Designing a minibinder against a PadR family transcriptional regulator

Target, a PadR family regulator from Bacillales (possibly a single domain): MEIDRDFIRGSTALLILSLLEREGELYGYQITKLIKDRTEGILDFKEGTLYPALYKLEEDAFITSEWIDTTGRKRRYYRITAKGKERLSQKKKEWNVFTRLVNGVIDYA

Starting binder, 87 residues: GFKEKIKEFKKLKKKLIKELKKAVRKLGIKSKKDAVRLARQVAGPLHSFFDDEDYPDEDRKEAEDLIEEALAELEKIAEEIAEELAQ

In silico complex, binder last:
Amino acid sequence: MEIDRDFIRGSTALLILSLLEREGELYGYQITKLIKDRTEGILDFKEGTLYPALYKLEEDAFITSEWIDTTGRKRRYYRITAKGKERLSQKKKEWNVFTRLVNGVIDYA
Amino acid sequence: GFKEKIKEFKKLKKKLIKELKKAVRKLGIKSKKDAVRLARQVAGPLHSFFDDEDYPDEDRKEAEDLIEEALAELEKIAEEIAEELAQ
């Protein structure tokens, strides 16, 4: 089953912020793998989608990042900020309202 | 195969490093923030390089490591040139 990219694109920030709030600190592979595993393989965010979303979130100060070098391998770890937690809370509220309204139209009997 | 894909990734990375150096100097980038932003823009093709197929998890993890290493290298290069221009 494939989901329309328009639906997926609108959820990227919500998913990333939610994972970081829950897990604390993650690098890119961990983010994509957790999303894929928790959606039964349906949401497979490729790197070309992931990194622009991470950059935008960081530019807007919703997340921060740090390069960590362990055994000669550099990985950028991301963390949610207080501003990001507020953004996440607002996006969760918006998602709940939006889905209720859409379902009201779709399921109208 | 994946080994040949890695070789092509490294060739693209070398090309993009040359383009980045030229762009930082042409635009007169002197701040770390602007250097990182430019490096991330130039790195666009590297982000999506492995998007073309559904690679096994092991290969996806290696691809991520290659991308992260390349991003770190591009950012460092851009920051170093920006620091040089700021002096």

The site centred on the target's aromatic residues Y29, Y51, Y55 and W67. Around them lay acidic target residues such as D44, E47 and E58, and basic ones such as K46 and the strand from R73 to R76. The binder met this surface with helix 2, helix 3 and the loop between them.

All structures and binding changes were computed from modelled interfaces, not measured. Each design was made from, and compared with, the best one so far, called the template. Edited positions always belong to the binder.

Design 1. The edits were D to E at position 54 in the loop and E to S at position 75 in helix 3. D54 had formed a salt bridge with target K46, while E75 had paired with target R76 and hydrogen-bonded to target W67. In the computational screen, the pair was predicted to weaken binding. E54 kept its bridge, but S75 made no lasting contact, and binder E53 lost its backbone hydrogen bond to target K46. The short, uncharged serine was a plausible cause, though neither edit was tested alone.

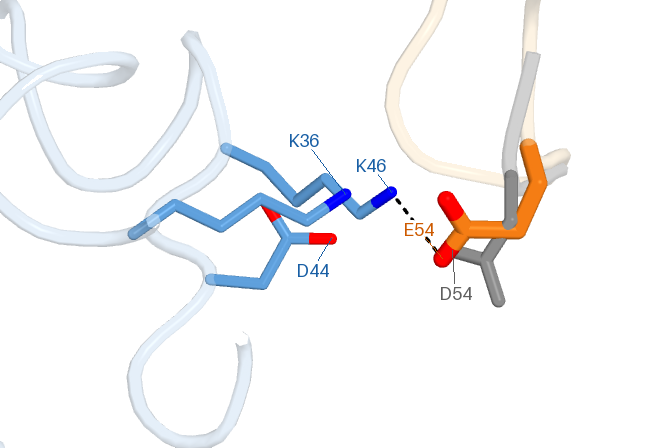
D to E at position 54 near target K36, D44 and K46, with the old side chain in gray, the new one in orange and target residues in blue. Dashes in these pictures mark polar contacts in a single prediction; the text goes by what most predictions agree on, which may be fewer bonds.

Design 2. The edit was A to I at position 72 in helix 3, where alanine had rested against target W67. With isoleucine, affinity was expected to stay about the same, and the template was retained. I72 touched target K74 as well as W67, but binder K76 now lay near that same lysine. Charge repulsion may have offset the extra packing.

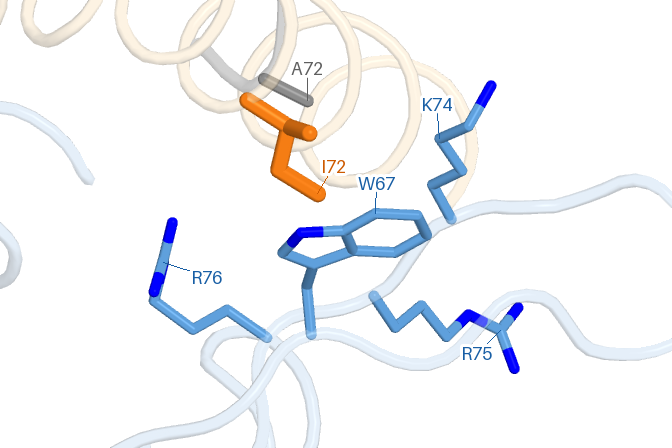
A to I at position 72, with target W67, K74, R75 and R76.

Design 3. The edit was D to Y at position 54, whose aspartate had paired with target K46 while lying near the like charge of target D44. The computed verdict was a loss. Y54 found no stable partner, and the backbone bond from binder E53 to target K46 disappeared. Holding the lysine apparently mattered more than relieving repulsion between the acids.

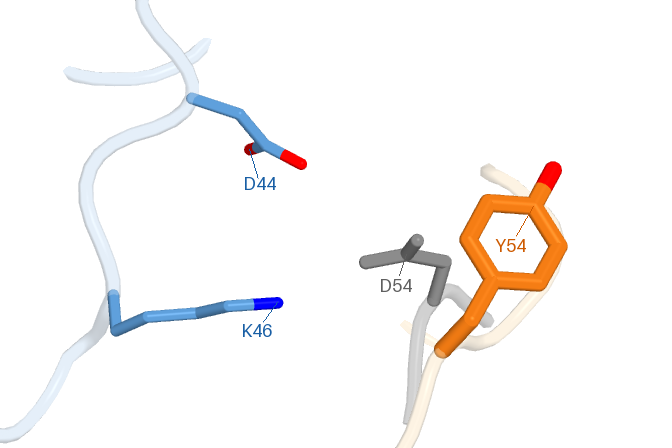
D to Y at position 54, with target D44 and K46.

Design 4. The edits were R to Q at position 40 in helix 2 and I to W at position 67 in helix 3. R40 had lain against target Y55 and formed a salt bridge with target E58; I67 had touched target E47 and Y51. The screen predicted much weaker binding. Glutamine kept only the Y55 contact, and the new tryptophan only the Y51 contact. Other contacts shifted too: binder H47 left target Y55, and binder R60 lost its bridge to target E47. Both the lost charge and the added bulk could have contributed.

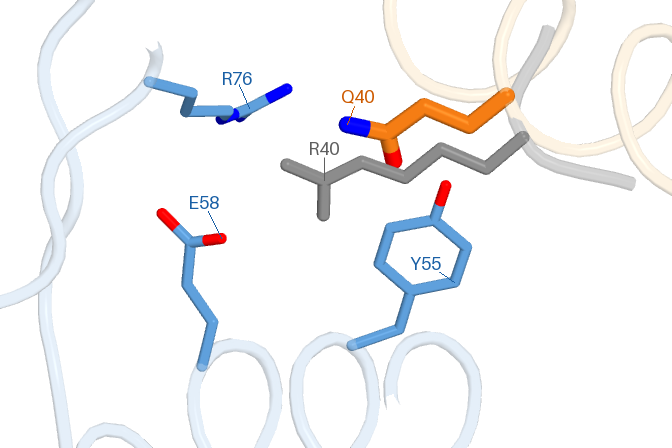
R to Q at position 40, with target Y55, E58 and R76.

Design 5. The edits were R to V at position 37 in helix 2 and D to E at position 65 in helix 3. R37 had paired with target E59, and D65 with target R73 and R75. With these edits, affinity was expected to change little, and they were not kept. V37 lost touch with the target, E65 held the same arginines, and binder E68 gained a hydrogen bond to the backbone of target R76. The bridge from position 37 seemed dispensable, unless the other changes masked its loss.

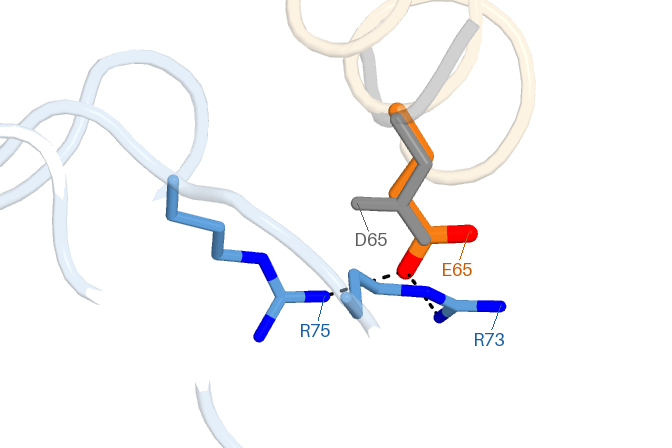
D to E at position 65, with target R73 and R75.

Design 6. The edits, both in helix 3, were K to W at position 61 and L to F at position 71. K61 had leaned on target Y29, and L71 on target Y51 and W67. The modelled result was a loss. W61 still touched Y29, while F71 kept Y51 but exchanged target W67 for Y55. The larger rings may have fitted this surface less well, though their effects could not be separated.

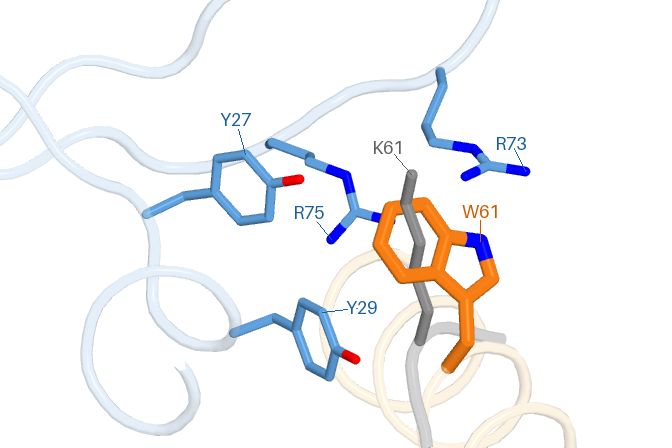
K to W at position 61, with target Y27, Y29, R73 and R75.

Design 7. The edit was L to Y at position 71, replacing the leucine that spanned target Y51 and W67. In the screen, it was predicted to weaken binding. Y71 left those residues for target Y55, which lost its hydrogen bond to binder H47. New polar contacts from binder E68 to target R76 and Y78 evidently did not compensate. Like phenylalanine, tyrosine gave up target W67, suggesting that leucine's compact, branched shape suited this spot.

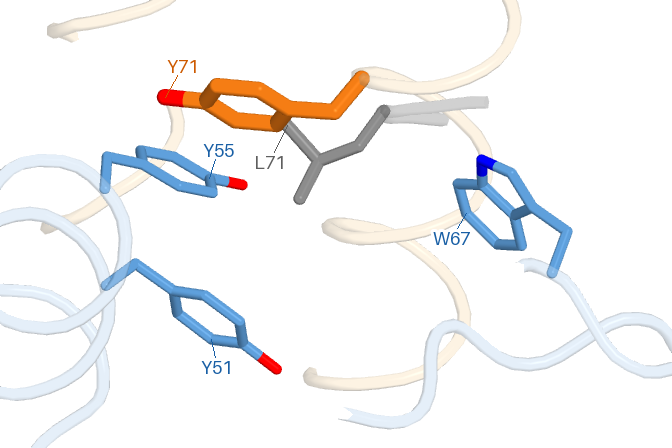
L to Y at position 71, with target Y51, Y55 and W67.

Design 8. The edit was R to P at position 40, where arginine had engaged target Y55 and E58. With proline, affinity was expected to decrease. P40 still touched Y55, but the bridge to E58 was gone, as was the one from binder R37 to target E59. The missing positive charge was a likely cause, and proline may also have disturbed the helix.

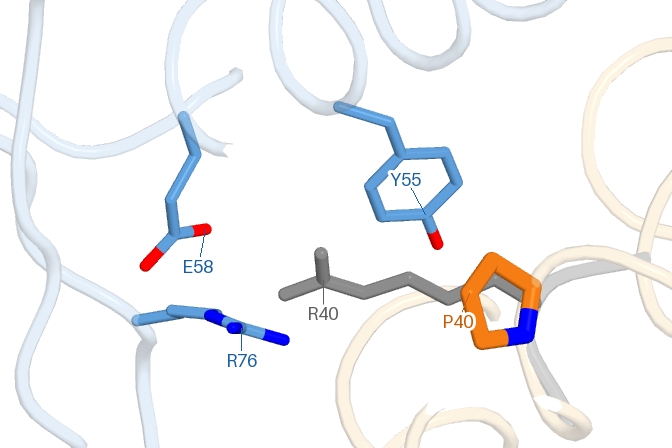
R to P at position 40, with target Y55, E58 and R76.

Design 9. The edit was R to N at position 60 in helix 3. R60 had formed salt bridges with target D44 and E47, close to the positive charges of target K36 and K46. The calculation returned a loss. N60 only grazed target Y29. A long, positive side chain that reached the acids appeared to be worth the repulsion from the nearby lysines.

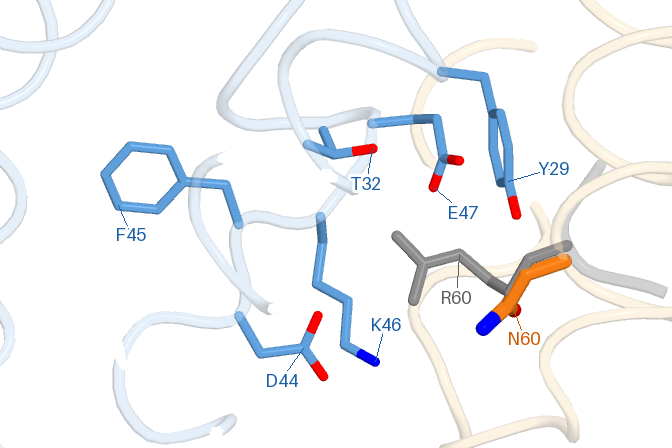
R to N at position 60, with target residues including Y29, D44, K46 and E47.

Design 10. The edits were H to N at position 47 in helix 2 and D to Q at position 51 in the loop. H47 had contacted target Y51 and Y55 and made a main-chain hydrogen bond with target G48. D51 had touched target K46 and hydrogen-bonded to the backbone of target E47 and G48. The screen predicted weaker binding. N47 kept only the Y51 contact, and Q51 lost the bond to target E47. A looser hold on the target backbone, through either edit or both, was a reasonable explanation.

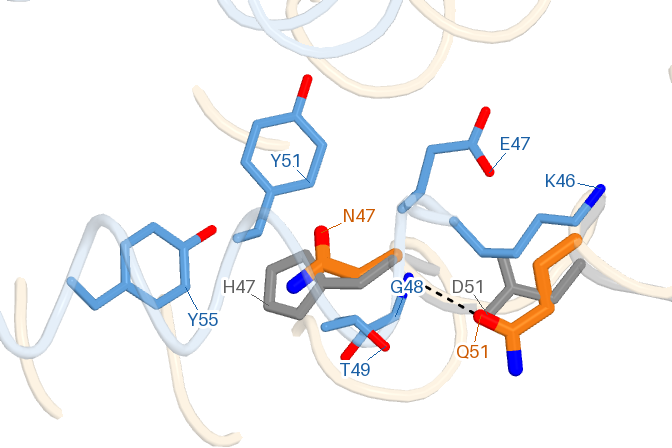
H to N at position 47 and D to Q at position 51, with target residues including K46, E47, G48, Y51 and Y55.

Design 11. The edits were H to P at position 47 and A to G at position 72. H47 had engaged target G48, Y51 and Y55, and A72 had rested on target W67. With this pair, affinity was expected to increase, and the design became the template. P47 gave up Y55 but kept Y51 and, unlike asparagine, the main-chain bond with G48. G72 only brushed target W67 and R76, and binder E62 gained a salt bridge with target R73. Proline may have steadied the backbone in a suitable shape, although this design did not isolate its effect.

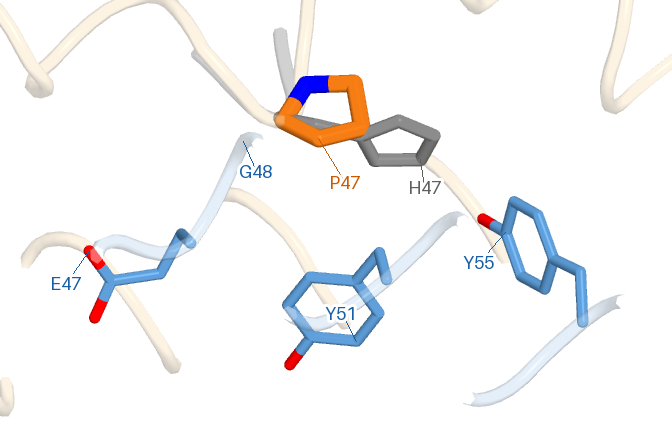
H to P at position 47, with target E47, G48, Y51 and Y55.

Design 12. The edit was R to V at position 40, where arginine still contacted target Y55 and E58. The computed verdict was a large loss. V40 retained Y55 but could not pair with E58, and binder E62 lost its bridge to target R73. Glutamine, proline and valine had all preserved the tyrosine contact, which pointed to the salt bridge as arginine's key contribution.

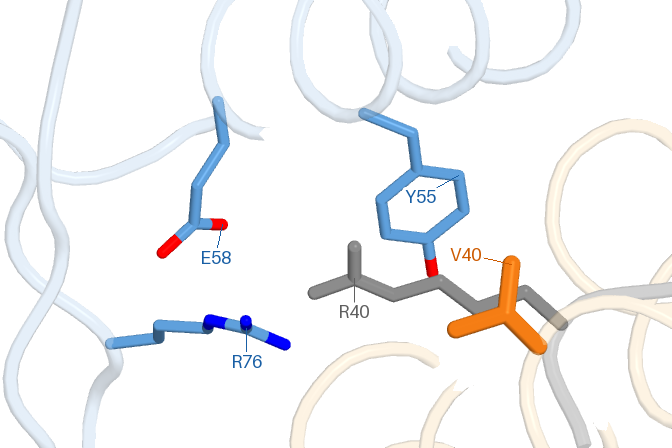
R to V at position 40, with target Y55, E58 and R76.

Design 13. The edits, both in helix 3, were E to S at position 64 and E to D at position 68. Each glutamate had hydrogen-bonded to target Y51, with E64 also lying against target G28 and Y29, and E68 against Y51 itself. In the screen, the pair was predicted to strengthen binding, and it was carried into the template. S64 touched target Y29 and hydrogen-bonded to its backbone, while D68 kept the bond to Y51 and met target W67. Shorter side chains, or one fewer negative charge near target E47, may have improved the fit, but neither edit could be credited alone.

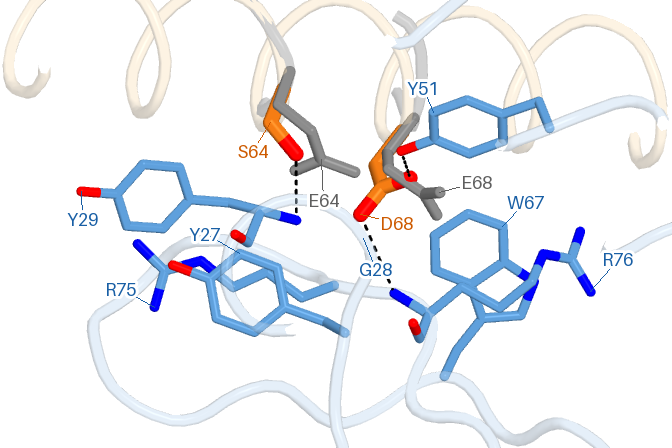
E to S at position 64 and E to D at position 68, with target residues including G28, Y29, Y51 and W67.

Design 14. The edits were S to T at position 48 in helix 2 and E to D at position 75. S48 had made only faint contact with target G48, and E75 had paired with target R76. With these edits, affinity was expected to fall. T48 sat more firmly against G48 and D75 kept the bridge, but binder D68 lost its hydrogen bond to target Y51. That indirect loss might explain the result, though which edit caused it was unclear.

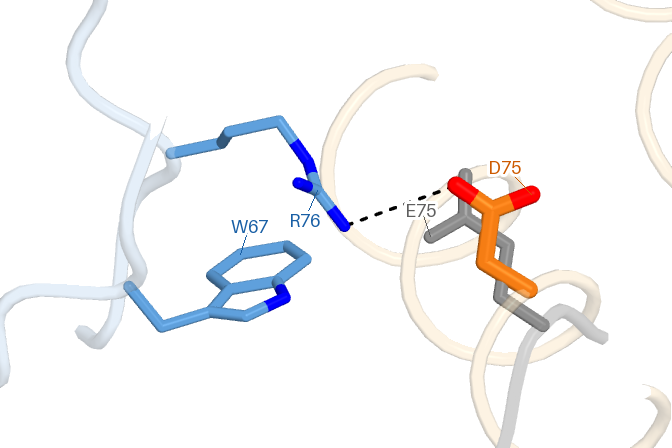
E to D at position 75, with target W67 and R76.

Design 15. The edit was S to K at position 48, where serine had skimmed target G48. The modelled result was neutral, so the template stood. K48 made similarly slight contact, and binder D68 came to rest against target R75. Position 48 probably lay at the rim of the interface, where a lysine could point toward solvent.

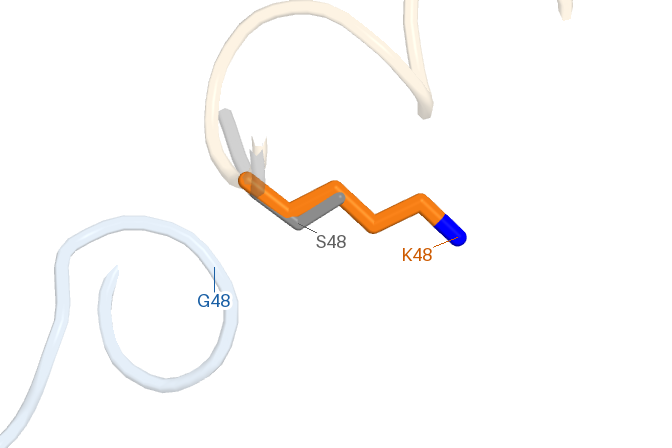
S to K at position 48, with target G48.

Design 16. The edit was G to A at position 72, restoring the starting residue where glycine had scarcely reached target W67. The screen predicted stronger binding, and this design became the template. A72 nestled against target W67 and K74, while binder L71 and E75 regained their contacts with that tryptophan. The methyl group probably filled a small gap and stabilised the helix, whereas isoleucine's extra bulk had brought no net benefit. The result also suggested that proline had driven the predicted gain in design 11.

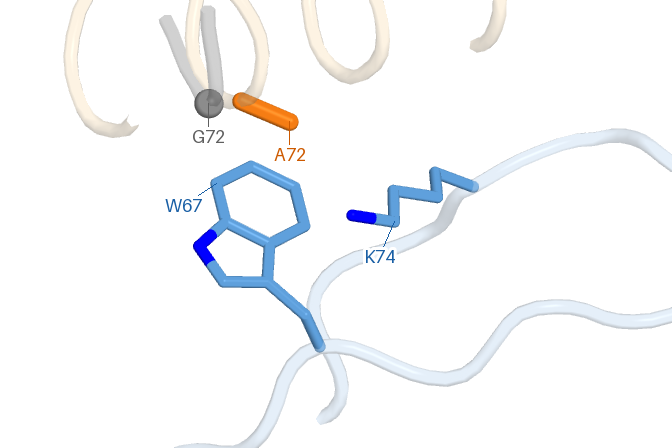
G to A at position 72, with target W67 and K74.

Design 17. The edit was K to Y at position 61, where lysine had lain against target Y29, near the like charge of target R75. With tyrosine, affinity was expected to decrease. Y61 still touched Y29, but binder R60 and S64 lost their hydrogen bonds to the backbone of target F45 and Y29, respectively, and binder E62 lost its bridge to target R73. The bulky ring may have displaced its neighbours, in keeping with the result for the design containing W61.

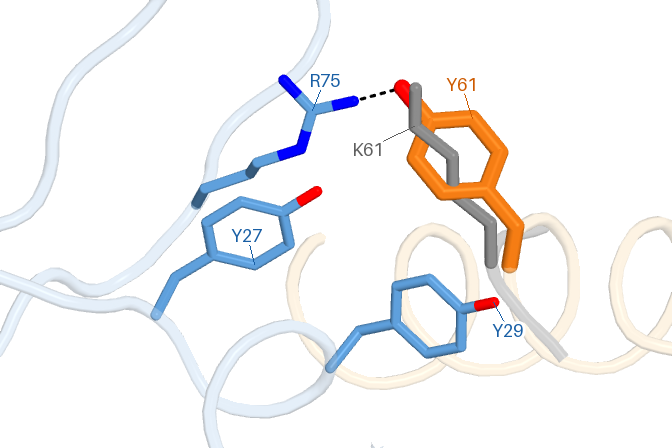
K to Y at position 61, with target Y27, Y29 and R75.

Design 16 was the best overall. It differed from the start by H to P at position 47, E to S at position 64 and E to D at position 68. Its interface was modelled with confidence, and it was predicted to bind far better than the starting binder.

Final binder: GFKEKIKEFKKLKKKLIKELKKAVRKLGIKSKKDAVRLARQVAGPLPSFFDDEDYPDEDRKEASDLIDEALAELEKIAEEIAEELAQ

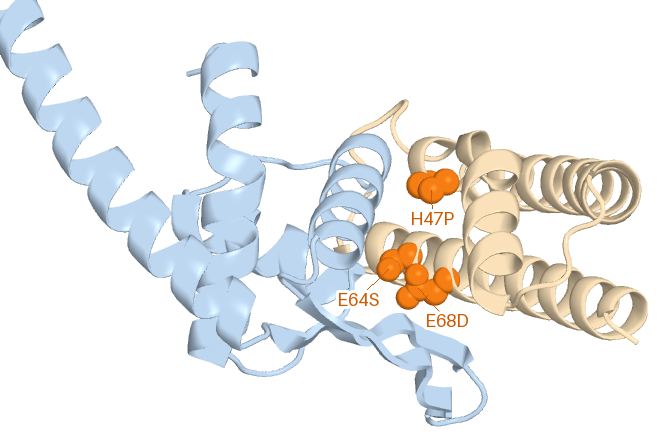
The final complex, with the target in pale blue, the binder in pale orange and the side chains that differ from the start as orange spheres.

The predictions favored a binder that matched the charges around the site. Arginine at position 40 reached target E58, arginine at 60 reached target D44 and E47, and aspartate at 54 held target K46. Every uncharged replacement tried at these positions lowered predicted binding. Binder D51 against the target backbone, an acid at 65 facing target R73 and R75, and glutamate at 75 facing target W67 and R76 also appeared suitable, though these were tested only in paired edits.

Against the target's aromatic residues, the predictions favored compact side chains: proline at 47, serine at 64 together with aspartate at 68, isoleucine at 67, leucine at 71, and alanine rather than glycine at 72. They argued against aromatic rings at binder positions 54, 61 and 71, and less certainly at 67. Positions 37 and 48 seemed to leave more room for variation.